The target was a bacterial protein annotated as containing a tRNA (guanine-N(1)-)-methyltransferase C-terminal domain. Its binding site combined a helical face, with aromatic, aliphatic and acidic side chains, and an exposed stretch of loop beside it.

Target sequence, possibly one domain of the protein: MNSRVNVHLALIHHPVMNKNRETIGSAVTNLDIHDIARMARTYGVLNYFIATPYSDQHQLVEEILQHWRDGHGARYNPARKEALAIVKLANSLAEIRETVAAQYGKSPLVVTTSALEQKNNVSYAELRDRIADGEHILLLFGTAHGLAPEIMKQADIGLPPIKGGTDYNHLSVRSASSIILDRLLGS

Starting minibinder, 65 residues: MSEEDKSEVYLVKIAYRYAKSLKKEGIDLEEFREDFQEQIDNTENEEAKKELKKLFKLLEKIIKQ

The two are predicted to dock like this:
């Protein structure tokens, strides 16, 4: 790893919202693990946290990671082993914040993204400059229909919604996280 | 089947083992179903694709329960 940045990424599986605005948990998916880990590793992200309180989901993720880190997959796909090395499991956002604070000596700036406008937004250019100046951040992404209000309340700042020039706004989390990381960290 | 095809089928089988318990706990499986379908669509090897399609039919029965 040649260049690392003071950025962590968290994919939140609970609490998130369904289409009926009910608080739910969502299942971890293979594609979200692999694609986001490879993308995050490409941009020098320090940790990719997967947050879920469900022990069966922790067990599933550990089995997937074991396959690529130490199992048969590691022998024939060392690039995926390298990408998945940055994946960490957590029970909650609170645990992630504690982990980062313990390892890096202070709490990170918690940053949300949303399809909707947020009151406390800063521009991508402003946050990019702050990261280059050494600010330590934790980017939150929600599954399903987005982060629950109790998670949104914990954000220090928000990034503007991704707008492509149309009223179509249905990006997958894999696509949204890639666009946002490129705006913040890409050349 | 390539080693990567074998890994993909294996990992989907592992994830499928948890589907019933997740359903009982009220965990949303729609993104899991969509990613499963995407994995099928991206699989070129016909044997691996057949294996995944069999599991997908079983998954859909669980979701409808």
């Amino acid at each position: 790893m040649n260049s690392r940045v003071n950025v962590h990424l968290a994919l939140i599986h609970h609490p998130v919202m369904n289409k009926n605005r009910e608080t739910i948990g969502s299942a971890v998916t293979n594609l979200d693990i692999h694609d986001i880990a490879r993308m995050a590793r490409t941009y020098g992200v320090l940790n990719y946290f997967i947050a879920t309180p469900y022990s069966d989901q922790h067990q599933l993720v550990e089995e997937i990671l074991q396959h690529w880190r130490d199992g048969h997959g590691a022998r024939y796909n060392p690039a995926r082993k390298e990408a998945l090395a940055i994946v960490k499991l957590a029970n909650s956002l609170a645990e992630i914040r504690e982990t980062v604070a313990a390892q890096y000596g202070k709490s990170p700036l918690v940053v949300t993204t949303s399809a909707l406008e947020q009151k406390n937004n800063v521009s991508y250019a402003e946050l990019r400059d702050r990261i280059a100046d050494g600010e330590h951040i934790l980017l939150l992404f929600g599954t399903a229909h987005g982060l629950a209000p109790e998670i949104m309340k914990q954000a220090d700042i928000g990034l503007p919604p991704i707008k492509g020039g149309t009223d179509y706004n249905h990006l997958s989390v894999r696509s949204a996280s890639s666009i946002i990381l490129d705006r913040l960290l890409g050349s | 089947m390539s080693e990567e095809d074998k890994s993909e089928v294996y990992l989907v089988k592992i994830a499928y083992r948890y589907a019933k318990s997740l359903k009982k706990e009220g965990i949303d499986l729609e993104e899991f179903r969509e990613d499963f379908q995407e994995q099928i669509d991206n699989t070129e090897n016909e044997e691996a694709k057949k294996e995944l399609k069999k599991l997908f039919k079983l998954l859909e029965k669980i979701i409808k329960q």

The binder's first helix lay along target L60, E63, H67, W68 and Y76. Its following loop paired with the backbone of target G25 and A27, and its second helix reached target T29, L31 and R174. All structures and outcomes here were computed rather than measured, so every statement about binding is a prediction from a modeled interface.

The first step made two mutations, E3→D and L11→E. Binder E3 had hydrogen-bonded to target H72 and Y76, while L11 rested against target I64, H67 and W68. Predicted affinity rose sharply, and this design became the current lead. D3 kept the same partners, while E11 formed hydrogen bonds to target H34 and W68. Those rings carry hydrogen-bond donors that leucine cannot use, which may explain the gain, though the mutations were not separated.

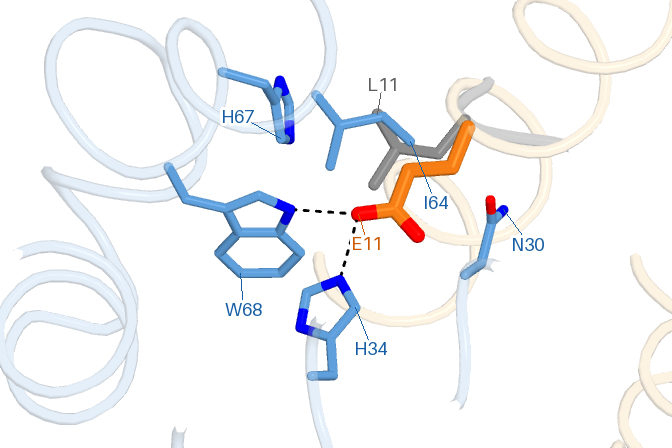
L11→E, with the old side chain in gray, the new in orange, and target N30, H34, I64, H67 and W68 in blue. In every panel, a dashed line is a polar contact in that particular model; the text follows the consensus of the predictions, so the two can differ.

Next came D3→E, E11→P and L22→I, changing both new residues and a leucine that touched target Q57. The combination was predicted to be very harmful. The binder shifted, neither P11 nor I22 held a steady contact, and binder S7 lost its hydrogen bonds. Proline lacks the backbone hydrogen a helix needs and probably disturbed the first helix.

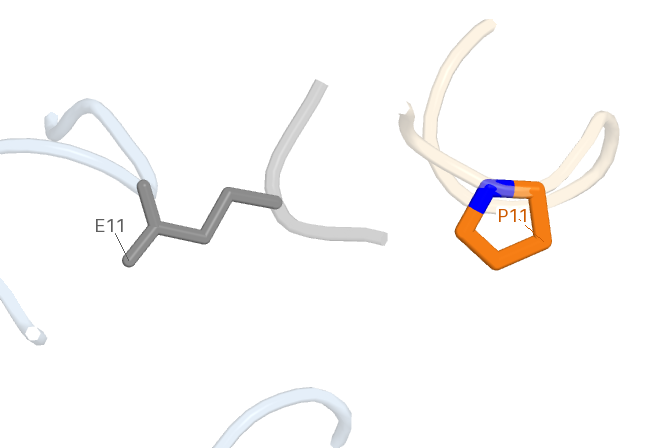
E11→P, with the old binder laid onto the new pose.

S7→D and E11→L replaced a serine bonded to target H67 and Y76 and the glutamate bonded to target H34 and W68. Predicted affinity fell steeply. D7 preserved the serine's hydrogen bonds, but L11 offered only nonpolar contact. Losing the glutamate's bonds was a likely cost, although the added charge at position 7 could also have mattered.

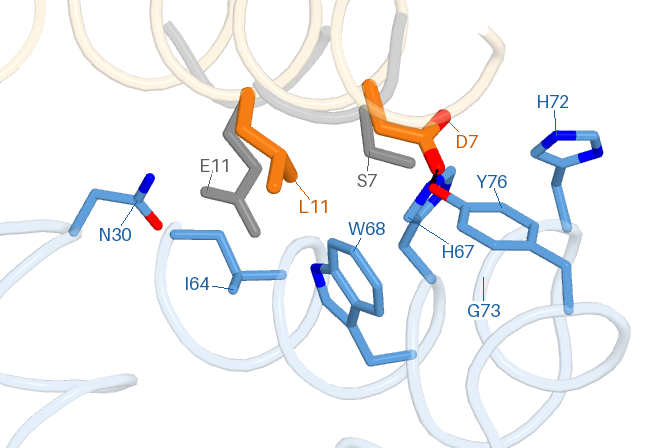
S7→D and E11→L near target I64, H67, W68, H72 and Y76.

The following step combined Y18→K, D28→Q and Q39→H. Binder Y18 had covered target D56, Q59 and L60 and bonded to E63; D28 paired with the target loop, and Q39 touched target L31. The result was a large drop in predicted affinity. H39 kept its contact, but K18 reached only target Q59 and L60, and Q28 lost the backbone bond to target A27. A slender lysine was probably a poor substitute for the broad ring.

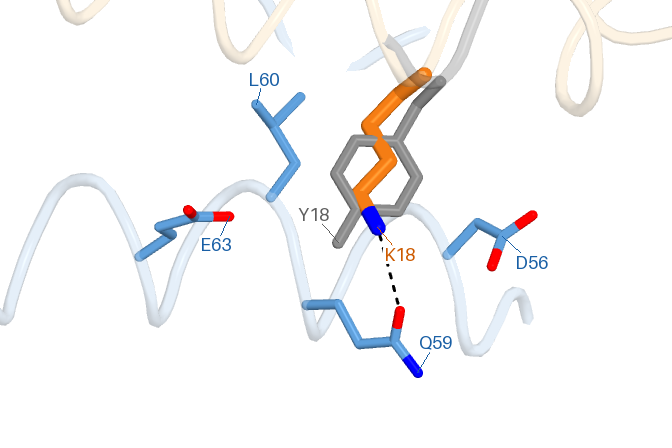
Y18→K beside target D56, Q59, L60 and E63.

S7→H and D35→R altered the serine at target H67 and Y76 and an aspartate that touched target T29 and L31 and formed a salt bridge with R174. Predicted affinity fell. R35 paired with target D32 but gave up L31 and R174. H7 lost the bond to target Y76, and nearby binder D3 lost its hydrogen bonds too, suggesting that histidine crowded this end of the helix.

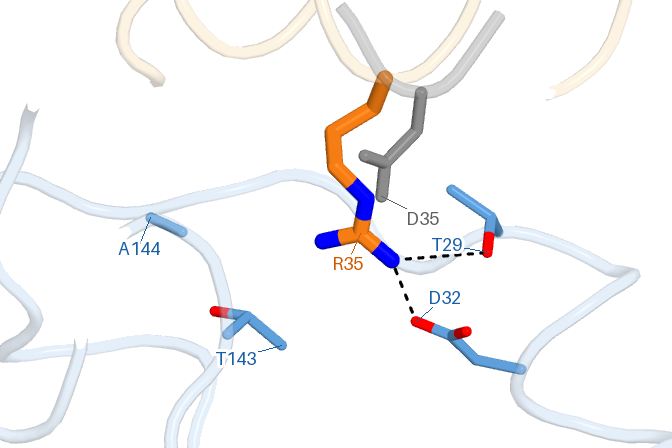
D35→R near target T29, D32, T143 and A144, with the old binder laid onto the new pose.

Y10→F and L22→F changed residues lying against target H67 and Q57, respectively. The pair was predicted to be helpful and joined the current lead. F10 stayed on target H67, while F22 spread across target D56, Q57 and L60. The larger ring plausibly filled space that leucine had left open, though removing the hydroxyl at position 10 may have contributed.

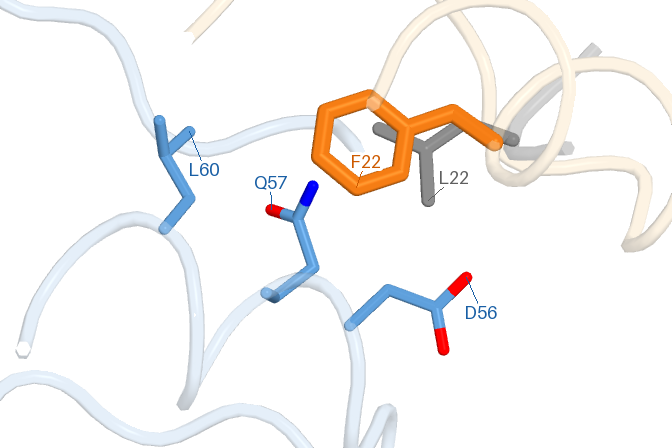
L22→F beside target D56, Q57 and L60.

E11→N and F22→L then replaced the glutamate at target H34 and W68 and the ring over target D56, Q57 and L60. Predicted affinity dropped a long way. N11 still bonded to both rings, while L22 touched only target Q57. The reduced coverage, the loss of glutamate's charge and reach, or both could have been responsible.

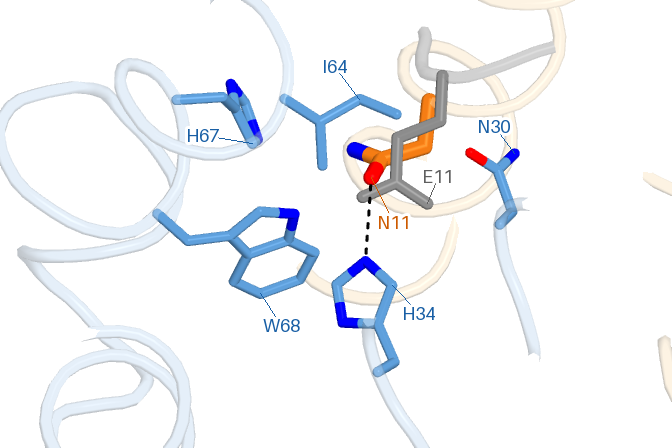
E11→N among target N30, H34, I64, H67 and W68.

The same two residues, with the same starting contacts, were changed by E11→R and F22→Y. This was predicted to be strongly harmful. Y22 kept the ring's contacts and added a hydrogen bond to target Q57. R11 still bonded to target H34, but lost the bond to W68 and placed a positive charge near target R80. Repulsion there may have outweighed the added contacts.

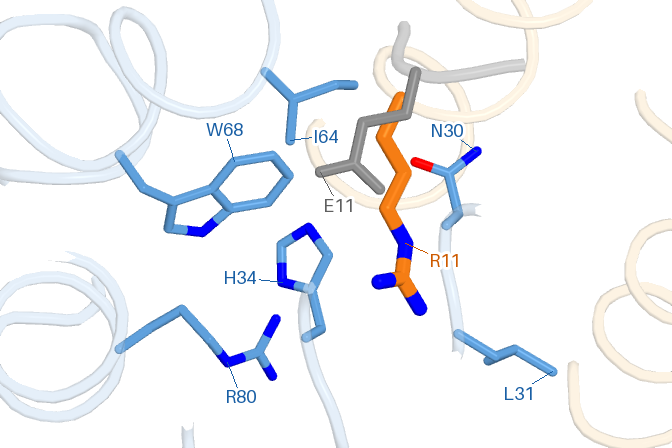
E11→R with target N30, H34, W68 and R80.

F10→Y, F22→R and Q39→L involved residues touching target H67, the patch around Q57, and L31, respectively. Predicted affinity hardly moved, and the current lead stayed. Y10 and L39 kept their partners, while R22 hydrogen-bonded to target Q57 and the backbone of V28. These polar contacts may have compensated for the missing ring.

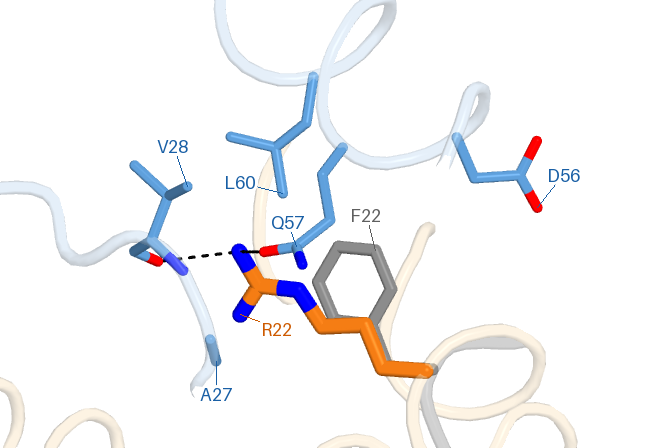
F22→R near target A27, V28, D56, Q57 and L60.

Another step brought D3→M, I14→Y and Q39→E. Binder D3 had bonded to target H72 and Y76, I14 sat on target L60 and E63, and Q39 met target L31. A steep fall in predicted affinity followed. Y14 and E39 each gained a hydrogen bond, but M3 only grazed target Y76, and binder S7 no longer nestled against target H67 and W68. A looser grip at the start of the helix was one plausible cause.

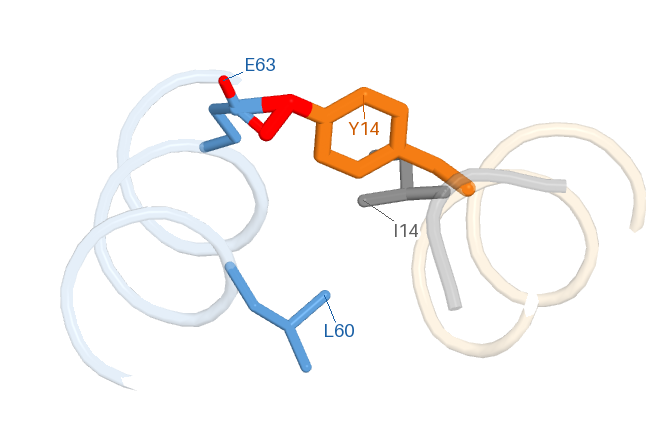
I14→Y beside target L60 and E63.

E4→D, I14→L and Q39→N changed side chains resting on target Y76, on L60 and E63, and on L31. Predicted affinity rose, and all three passed into the current lead. L14 kept the same neighbors, D4 hydrogen-bonded to target Y76, and both N39 and the unchanged binder E11 bonded to target N30. The shorter polar side chains may have been better placed for hydrogen bonding, though no single mutation could take the credit.

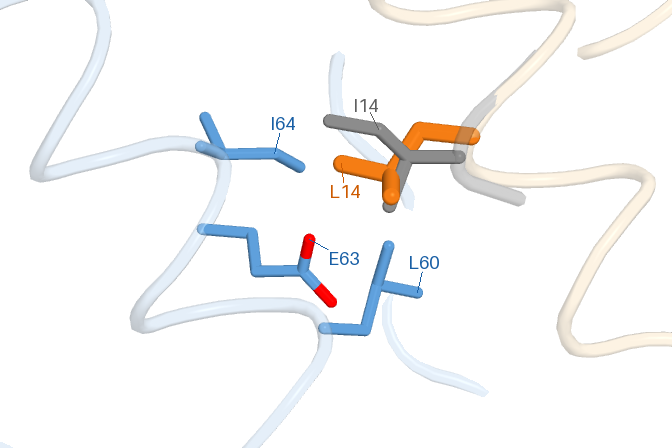
I14→L with target L60, E63 and I64.

I27→F and E31→N came next. Binder I27 was tucked among target S26, A27, Y54 and Q57, whereas E31 only brushed target T29, T143 and A144. Together they were predicted to be harmful. F27 kept the same partners and N31 bonded to the backbone of target A27, but binder F22 lost target L60 and binder E25 lost target Y54. The bulkier loop residue may have displaced its neighbors.

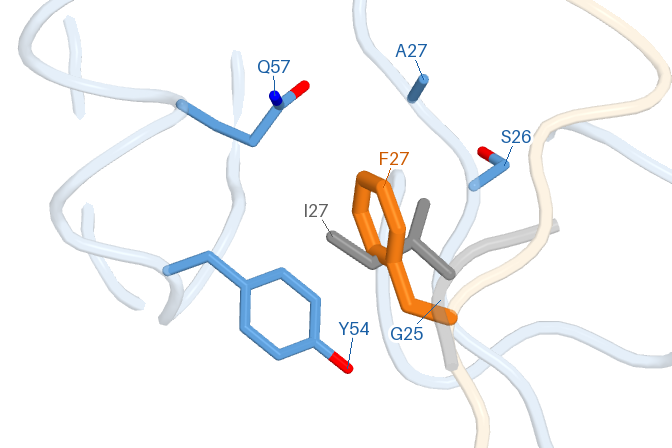
I27→F among target G25, S26, A27, Y54 and Q57.

D35→R and E38→Y replaced two acids that each touched target L31 and paired with target R174. Predicted affinity fell sharply. R35 again paired with target D32 and left L31, while Y38 kept only its contact with target L31. Leaving target R174 without either acidic partner was probably costly.

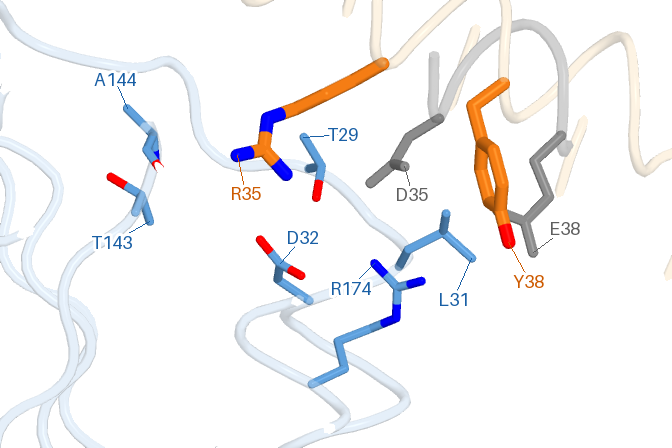
D35→R and E38→Y near target T29, L31, D32 and R174.

D4→E and D35→H changed the aspartate bonded to target Y76 and the one contacting target T29, L31 and R174. This pair was predicted to be harmless, but was not carried forward. E4 leaned on target Y76 without a hydrogen bond, and H35 retained target T29 and L31. The salt bridge from position 35 seemed dispensable, perhaps because binder E38 still supplied one and the repulsion from target D32 was gone.

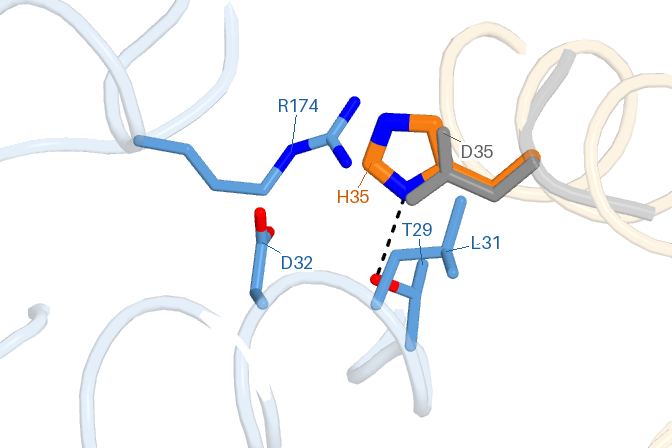
D35→H beside target T29, L31, D32 and R174.

Then came E11→D, L29→H and E38→R. Binder E11 had bonded to target N30, H34 and W68, L29 scarcely reached target A27, and E38 met target L31 and R174. The loss in predicted affinity was large. H29 remained peripheral, the shorter D11 missed target N30, and R38 set a positive charge beside target R174. Both the shortened reach and the charge reversal were plausible causes.

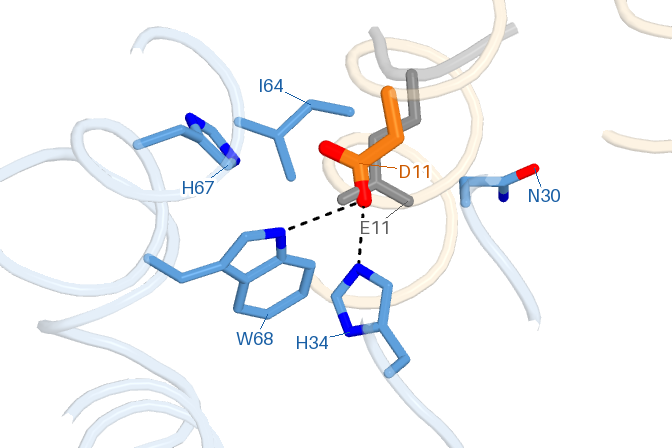
E11→D among target N30, H34, I64, H67 and W68.

Y18→V, D28→Q and N39→L altered the tyrosine spanning target D56, Q59, L60 and E63, the aspartate paired with the target loop, and the asparagine bonded to target N30. The set was predicted to do substantial harm. Q28 preserved the backbone pairing, but V18 made only faint contact and L39 lost the hydrogen bond, pointing to those two as the likelier causes.

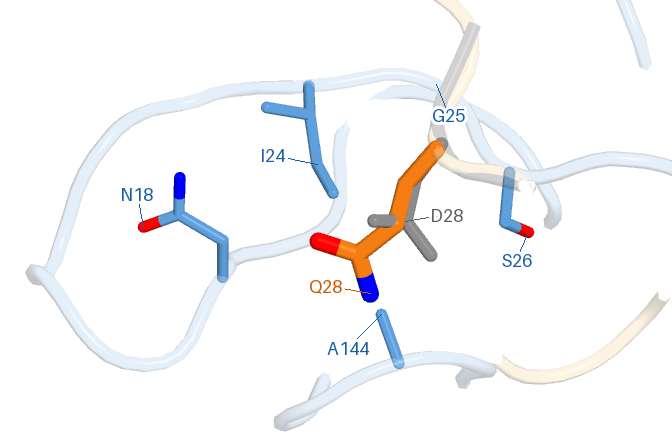
D28→Q near target N18, I24, G25, S26 and A144.

D3→M and Y18→V replaced that same tyrosine and the aspartate bonded to target H72 and Y76. Predicted affinity again fell far. M3 touched both partners without hydrogen bonds, and V18 hardly reached target D56. Valine appeared too short for this surface, although the lost bonds at position 3 may have shared the blame.

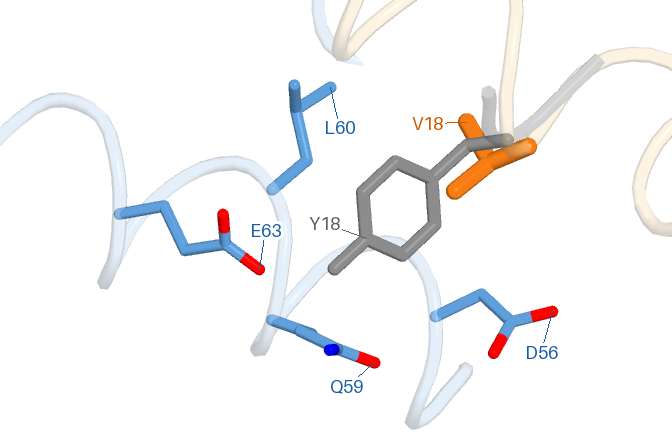
Y18→V with target D56, Q59, L60 and E63.

S21→K and E31→D changed a serine bonded to target D56 and the glutamate skimming target T29, T143 and A144. Predicted affinity was essentially unchanged, so the current lead remained. K21 touched target D56 without the hydrogen bond, while D31 gained one to the backbone of target A144. Small gains and losses may have canceled.

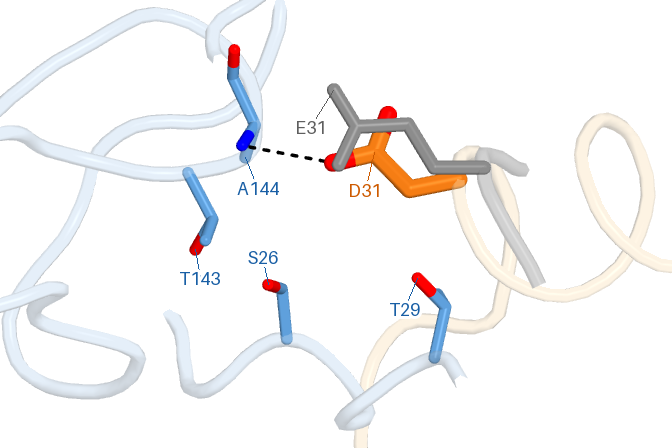
E31→D near target S26, T29, T143 and A144.

The best design overall came from the eleventh step. It carried E3→D, E4→D, Y10→F, L11→E, I14→L, L22→F and Q39→N, with a confidently modeled interface and a predicted affinity far above that of the start.

Final sequence: MSDDDKSEVFEVKLAYRYAKSFKKEGIDLEEFREDFQENIDNTENEEAKKELKKLFKLLEKIIKQ

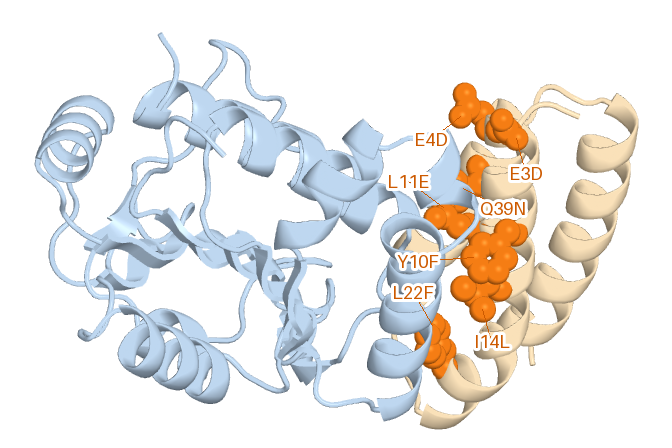
The whole final complex, with the target in pale blue, the binder in pale orange, and side chains that differ from the start as orange spheres.

Because mutations always came in groups, what this target wants has to be inferred. On the binder's first helix, the predictions favored glutamate at position 11, long enough to bond with target N30, H34 and W68; every step that replaced it fared much worse. They also favored small polar residues at 3 and 7 facing target H67, H72 and Y76, an aliphatic residue at 14, and tyrosine at 18 across target L60 and E63. Phenylalanine suited position 22, though arginine was tolerated in one combination.

Beyond that helix, the predictions favored isoleucine at binder position 27, backbone pairing at 28, a residue at 35 touching both target T29 and L31, an acid at 38 for target R174, and asparagine at 39 for target N30. They argued against proline within the first helix, methionine at 3, loss of the ring at 18, and positive charges beside target R80 or R174.